Target, a RidA family protein from a Candidatus Lokiarchaeota archaeon: MKEVINPGTPVAGPYSPGIKIGKNIYISGQGWAEESSDISKQTYQTLNNIKKIINSAGGKVSHIVATTVYLKNIEDFDKMNSTYQRFFEDNGVTKGFPARSTVEVSNLPKAAMLIEIDATAILKQ

Starting minibinder, 92 residues: QLEYEEDPDLDESIRNILEEQLELIDEAENPDDYFKILVLGKDEDGVIYRWFGYDDGFDPEKTVEYLRNEYGVYNLRIYVFDPEERKLRRIR

Modelled complex:
Amino acid sequence: MKEVINPGTPVAGPYSPGIKIGKNIYISGQGWAEESSDISKQTYQTLNNIKKIINSAGGKVSHIVATTVYLKNIEDFDKMNSTYQRFFEDNGVTKGFPARSTVEVSNLPKAAMLIEIDATAILKQ
Amino acid sequence: QLEYEEDPDLDESIRNILEEQLELIDEAENPDDYFKILVLGKDEDGVIYRWFGYDDGFDPEKTVEYLRNEYGVYNLRIYVFDPEERKLRRIR
Repeated sequence: MKEVINPGTPVAGPYSPGIKIGKNIYISGQGWAEESSDISKQTYQTLNNIKKIINSAGGKVSHIVATTVYLKNIEDFDKMNSTYQRFFEDNGVTKGFPARSTVEVSNLPKAAMLIEIDATAILKQ
Repeated sequence: QLEYEEDPDLDESIRNILEEQLELIDEAENPDDYFKILVLGKDEDGVIYRWFGYDDGFDPEKTVEYLRNEYGVYNLRIYVFDPEERKLRRIR
């Protein structure tokens, strides 16, 4: 059974924030486009947006199995990585972190964005 | 006001979603992180739509209208989370 998950507004463009099929949850790229926010704030808030979608689909942060991190500037990697780790630890994940790719991109959809993250989660049982 | 289980037309998939959400609410550390409003429905292909409102800017009746008109979603239901009683109450 396919389910469309939306964490807030009826207008999202030609994509769904989340799709659930059985135990699999696919989460569209999330971001945090507040002007003047730094990479650490954007990383944490982006992951919190992903958490919201996962909770809406009946899951938890510990169910995330894969992420892709898209950075505007690869020099932000270390600060992103520290914040990313803190987010998972804050949510009870201290080992067995998701599979991950990290890449630098030429542009992100909004000028203030420093990072975008997508994710896949799999529910138990 | 109705609990989710008082709707005789509720199918199993929608019932399971309400039970999931009640479980998450019972387990949550911070009740302020919950949605305030949940809009649910199905389209004619059986795709389920879950729309969550987390703040006062979310308008559930406009969401119902949007889902009906743009996605062909029907059997639309609105549930409100009552944080004091920790219940989902159906209002549509």

The binder's second strand pairs with the target's N-terminal segment, making backbone hydrogen bonds from K2 to G8. Alongside it, the binder's first helix lies over target N55 to K60, where a helix runs into a loop, and also reaches target K20.

Binding effects are evaluated in silico, so structures and outcomes alike are computed rather than measured. Each design is compared with its parent, the best design so far.

## Design 1: G46M/V47F

Set against the parent, G46M/V47F is predicted to bind far less well. In the parent, binder G46 grazes target M1 and K2, and V47 rests against K2. The variant cannot be placed reliably. Two larger side chains may crowd this end of the paired strands, though their effects cannot be separated.

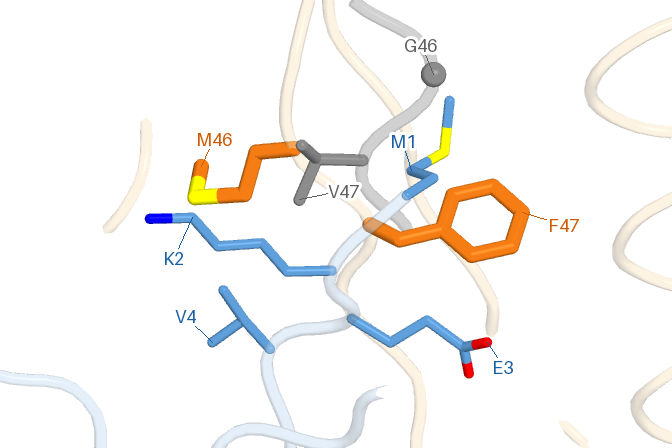
G46M/V47F beside target M1 to V4, with old side chains gray, new ones orange and target residues blue. In every panel, a dashed line is a polar contact in that particular model; the text counts only contacts that most of the models share.

## Design 2: I37V/R50K

For I37V/R50K, the computed verdict is stronger binding. Binder position 37 makes no lasting target contact with either residue. At binder position 50, lysine keeps arginine's salt bridge to target E3 and its backbone pairing, loses the contact with A57, and no longer puts a positive charge close to K20. Relief of that repulsion is a plausible cause, although I37V could act through the fold. This design becomes the parent.

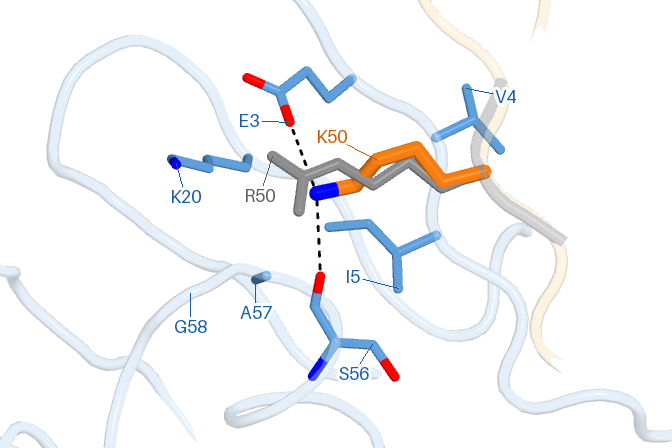
R50K among target residues including E3, I5, K20 and A57.

## Design 3: Q21L/F52Q

From what the model says, Q21L/F52Q likely diminishes binding. Binder Q21 hydrogen-bonds to the backbone of target S56, which a leucine side chain cannot do. Binder F52 lies against target P7 and S56, and glutamine offers them less nonpolar surface. Either loss could matter, but the variant's pose is too uncertain to tell.

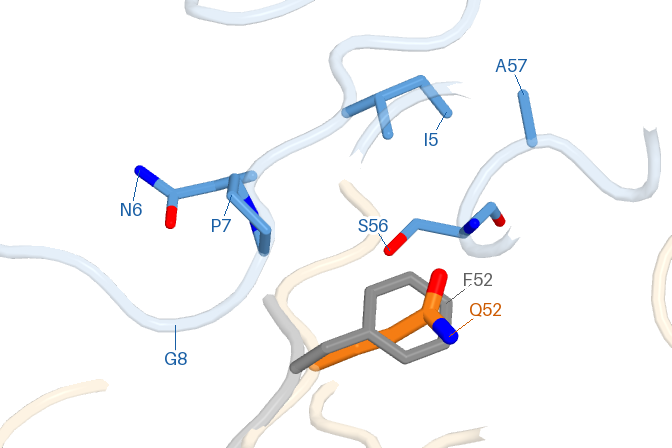
F52Q near target I5, P7 and S56.

## Design 4: V47G

V47G falls far below the parent in predicted binding, and no dependable pose emerges. Glycine removes the side chain that meets target K2 and loosens the binder's backbone, whereas β-branched valine favors a strand. This single swap shows that the position matters, probably for packing, strand shape or both.

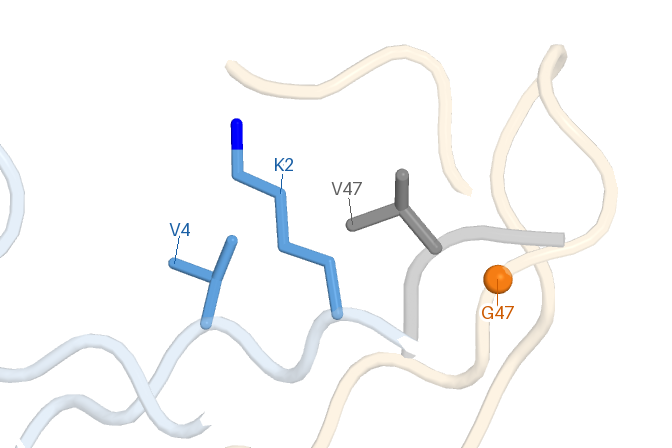
V47G, overlaid on the earlier design's pose, beside target K2 and V4.

## Design 5: S13A

The modelled verdict on S13A is a gain in binding. Binder S13 touches target M1, while alanine has no persistent contact. Elsewhere, binder E20 gains contact with target G58 and F52 with I5, while binder Q21 loses its hydrogen bond to target S56 and I48 its contact with E3. The contacts give no clear explanation, but alanine's preference for helices may steady the first helix. The swap is carried forward.

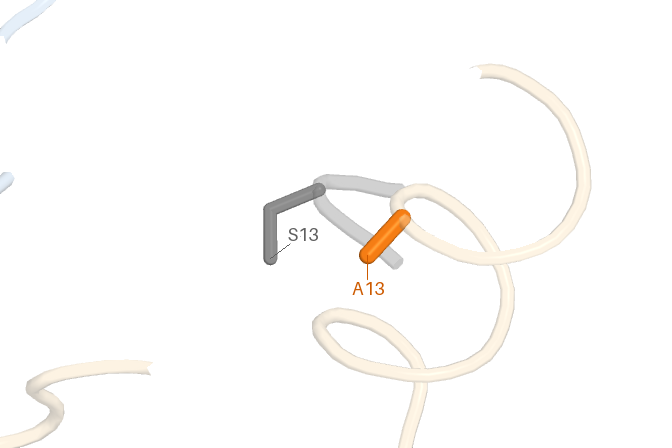
S13A, with the old binder overlaid on the new pose and no target residue near enough to draw.

## Design 6: A28F/K50I

The model suggests that A28F/K50I enhances binding. Binder F28 reaches target N55, which alanine does not. Binder I50 gives up the salt bridge to target E3 and the contact with I5, but still touches E3 and pairs with V4 and N6. Binder L24 moves from target N55 toward G58 and G59, and D9 meets target M1.

An added aromatic contact and a strand-favoring residue may together outweigh the lost ion pair, though neither swap is tested alone. Both pass into the new parent.

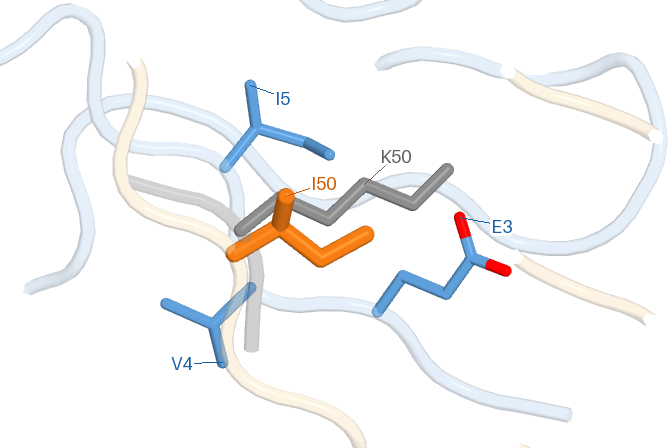
K50I opposite target E3, V4 and I5.

## Design 7: E20V/F52H

Compared with the parent, E20V/F52H has far weaker predicted binding. Binder V20 still touches target G58 but cannot form glutamate's salt bridge to K20. Binder H52 keeps the backbone pairing and hydrogen-bonds to target S56, but trades contact with I5 for P7. Binder L24 also leaves the target's G58–K60 loop. A new salt bridge from binder E23 to target K60 apparently does not compensate.

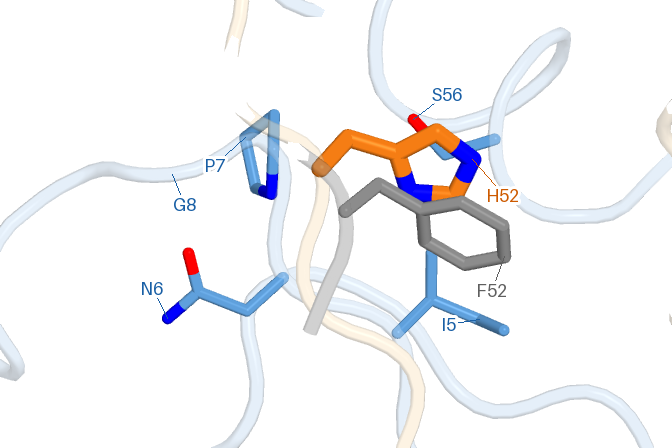
F52H beside target I5, P7 and S56.

## Design 8: V47W/F52Y

V47W/F52Y is computed to be strongly destabilizing for binding, and its pose is unresolved. Tryptophan puts a large ring where binder V47 meets target K2, and tyrosine adds a hydroxyl to the ring lying against target I5 and S56. Crowding at position 47 would fit design 1, but the tyrosine may contribute.

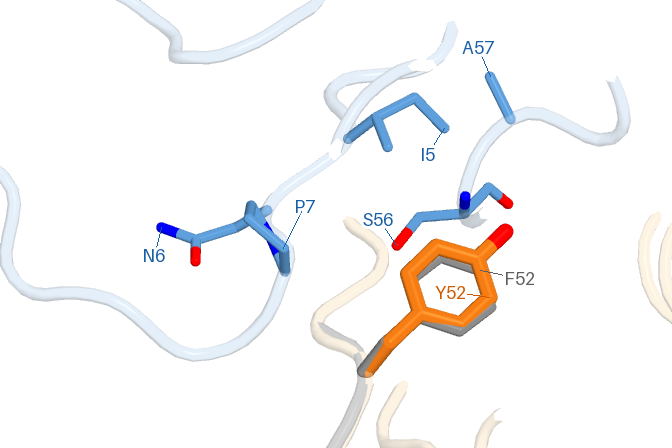
F52Y, overlaid on the earlier design's pose, near target I5, P7 and S56.

## Design 9: E27D/K87R

According to the model, E27D/K87R likely leaves binding about the same. Binder D27, one carbon shorter than glutamate, loses the packing against target K60 but keeps the salt bridge. Binder position 87 stays out of the interface. Charge seems to matter more than length at position 27. The parent is retained.

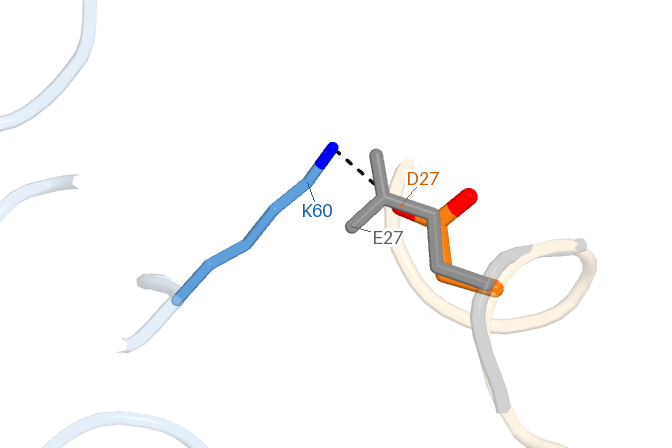
E27D next to target K60.

## Design 10: E12Y/F28E

Beside the parent, E12Y/F28E is predicted to be the poorer binder. Binder position 12 has no regular target contact before or after. Glutamate at binder position 28 loses the ring's contact with target N55, and L24 lets go of target G58 and G59. These losses probably outweigh a new salt bridge between binder D33 and target K51.

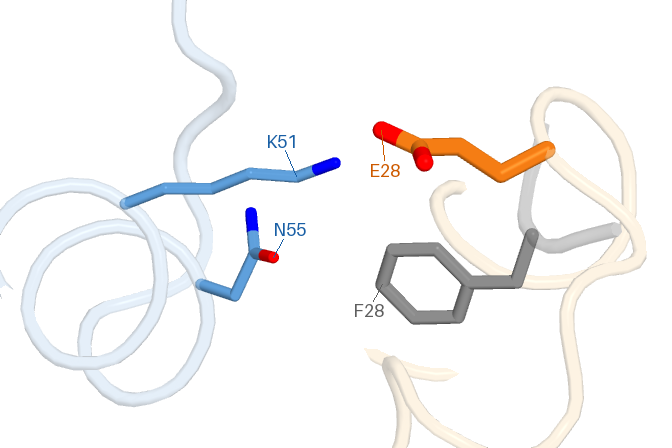
F28E near target K51 and N55.

## Design 11: F28Y/F52M

For F28Y/F52M, the prediction is weaker binding. Binder Y28 lies against target K51 instead of N55. Binder M52 preserves the backbone pairing and the contact with target S56, but misses I5. Both swaps are chemically modest, which suggests that shape matters at one or both positions.

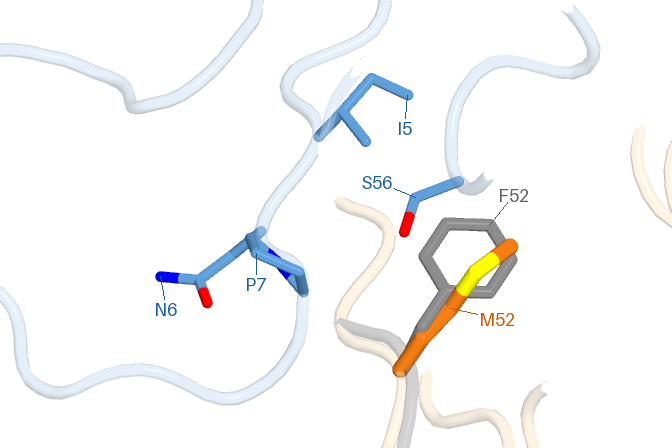
F52M beside target I5, N6, P7 and S56.

## Design 12: I48R/W51S

The model indicates that I48R/W51S greatly diminishes binding, and it settles on no trustworthy pose. In the parent, binder I48 touches target M1 and E3, and W51 covers V4 and N6. Arginine brings charge and flexibility, while serine removes most of a large side chain. The paired strands probably depend on the nonpolar cover that is lost.

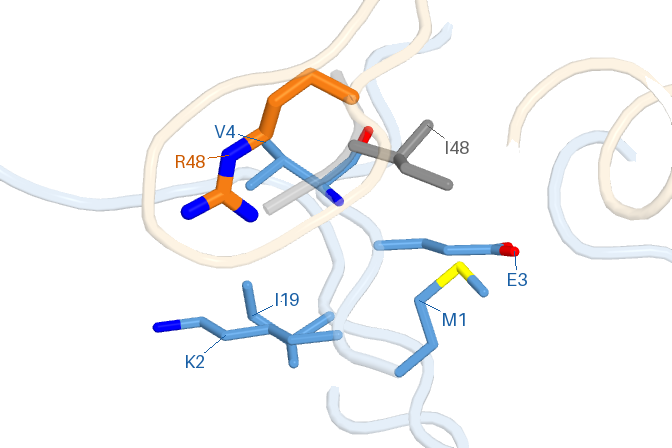
I48R, overlaid on the earlier design's pose, near target M1 to V4 and I19.

## Design 13: A13M/E20L

Against the parent, A13M/E20L shows far inferior modelled binding. Binder M13 makes fuller contact with target E3 than alanine does. Binder L20 keeps the contact with target G58 but loses the salt bridge to K20, and binder F28 leaves target N55. The broken salt bridge, shared with design 7, is the likeliest cause, though methionine may also displace the helix.

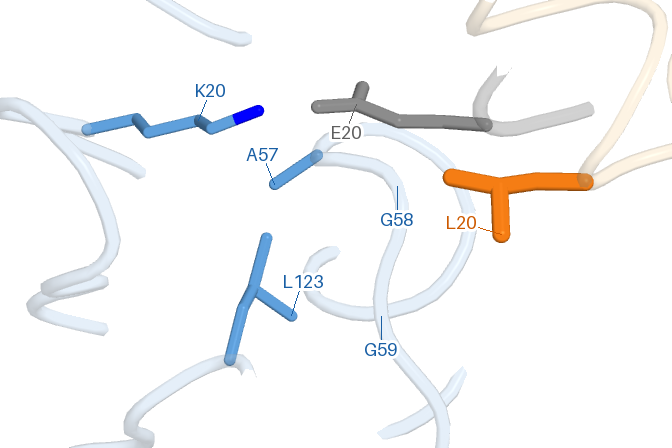
E20L near target K20, G58 and L123.

## Design 14: E27A/Y71W

The computed verdict on E27A/Y71W is a loss of binding. Alanine at binder position 27 loses both the packing and the salt bridge with target K60. Binder position 71 only brushes target V11 with either ring. Since aspartate is tolerated in design 9, the missing negative charge is the more plausible explanation.

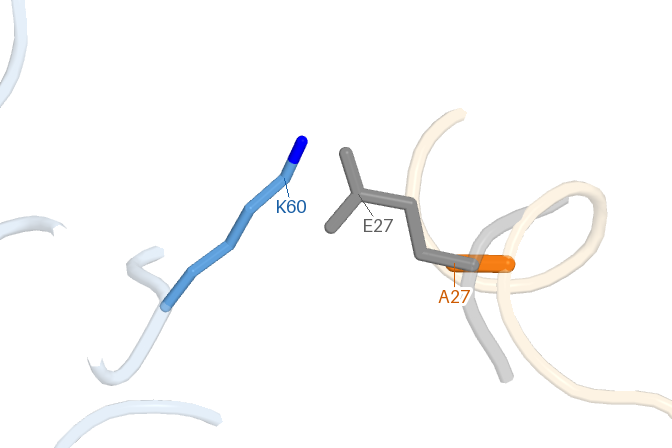
E27A opposite target K60.

## Design 15: V47W/I48V

From the model's evidence, V47W/I48V likely weakens binding severely. The variant has no credible pose from which to read contacts. Valine trims binder I48, which meets target M1 and E3, while tryptophan again enlarges the residue beside target K2. Every aromatic tried at binder position 47 accompanies a steep predicted fall, hinting at limited room.

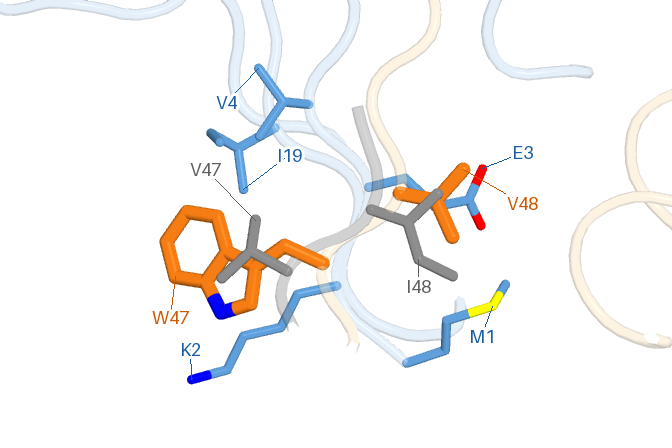
V47W/I48V alongside target M1 to V4 and I19.

## Design 16: E20M/F52Y

E20M/F52Y ranks far behind the parent in predicted binding. Binder Y52 keeps the contacts with target I5 and S56, adds P7, and hydrogen-bonds to the S56 backbone. Binder M20 touches target G58 but loses the K20 salt bridge, and L24 leaves the target loop. With the tyrosine apparently well seated, suspicion falls on the lost charge at position 20.

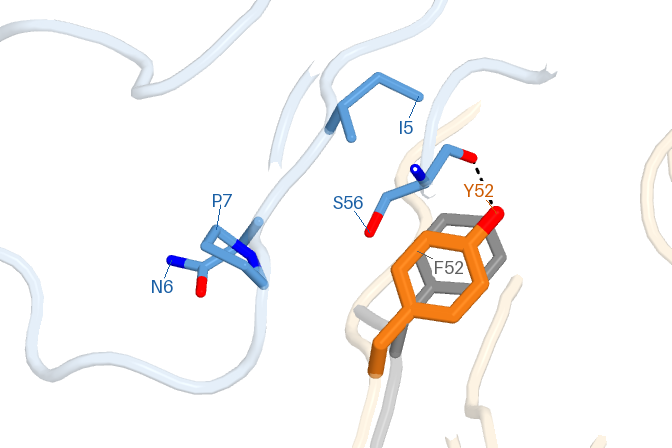
F52Y against target I5, P7 and S56.

## Design 17: E29G/I50R

E29G/I50R is modelled as strongly unfavorable for binding. Binder R50 regains the salt bridge to target E3, the contact with I5 and a hydrogen bond to the S56 backbone, but again brings positive charge near K20. Binder L24 loses the target loop. Repulsion would agree with design 2, although glycine at binder position 29, outside the interface, could also loosen the binder's own loop.

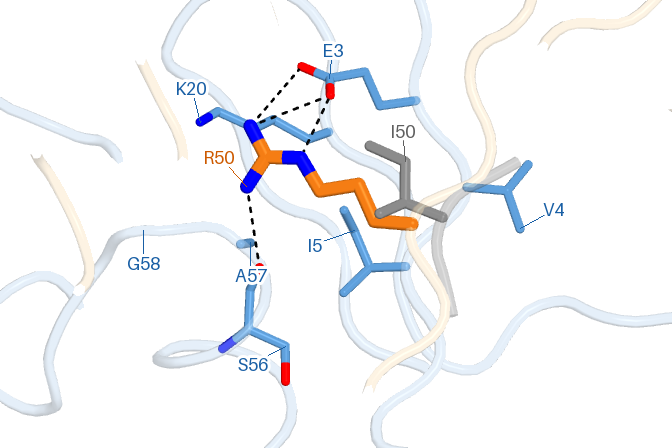
I50R among target residues including E3, I5, K20 and S56.

## Design 18: F28Q/I48V

The model expects F28Q/I48V to reduce binding. Binder V48 retains isoleucine's contacts with target M1 and E3 and its backbone pairing. Binder Q28 loses the contact with target N55, making it the likelier cause. The preserved contacts of V48 also point toward tryptophan as the main problem in design 15.

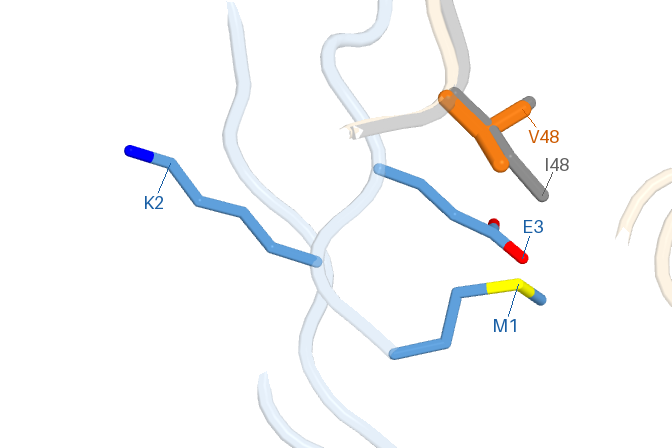
I48V beside target M1, K2 and E3.

## Design 19: A13N/L24A

Set against the parent, A13N/L24A is predicted to bind much more weakly. Binder L24 spans target G58, G59 and K60, whereas alanine reaches only G58. Glycines leave the backbone exposed, and a leucine seems well suited to cover it. Binder N13 touches target M1, but asparagine favors helices less than alanine, so both swaps may contribute.

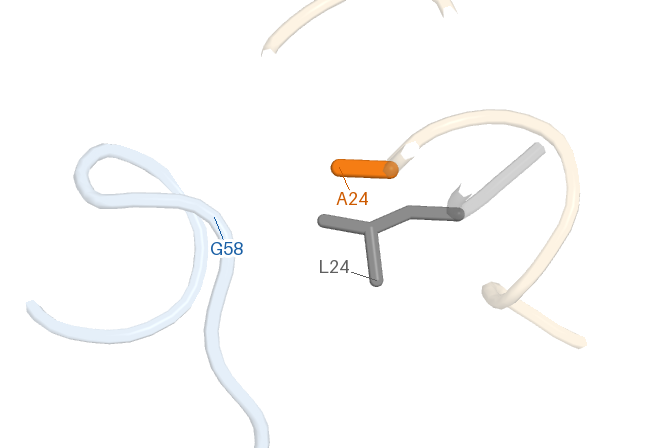
L24A near target G58, with the old binder overlaid on the new pose.

## What the target favors

The best design overall is design 6, which carries S13A/A28F/I37V/R50I relative to the start. It has a confidently modelled interface and far better predicted binding than the starting binder.

Final sequence: QLEYEEDPDLDEAIRNILEEQLELIDEFENPDDYFKVLVLGKDEDGVIYIWFGYDDGFDPEKTVEYLRNEYGVYNLRIYVFDPEERKLRRIR

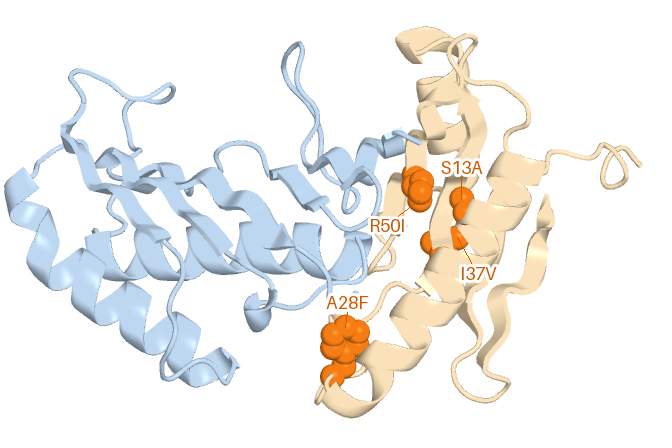
The final complex, with the target pale blue, the binder pale orange and side chains that differ from the start shown as orange spheres.

The predictions favor a binder strand paired with target K2 to G8 and lined with largely nonpolar side chains: compact valine at binder position 47, β-branched residues at 48 and 50, tryptophan at 51 and phenylalanine at 52. On the binder's first helix, they favor alanine at 13, glutamate at 20 facing target K20, leucine at 24 over the target's G58–K60 loop, and either acidic residue at 27 facing target K60. Just beyond the helix, phenylalanine at 28 meets target N55.

The predictions disfavor glycine or an aromatic ring at binder position 47, arginine at 50, loss of the negative charge at 20 or 27, a small residue at 24, and a polar one at 28. Only S13A and V47G are tested alone, so the other preferences are inferred from paired swaps and modelled contacts.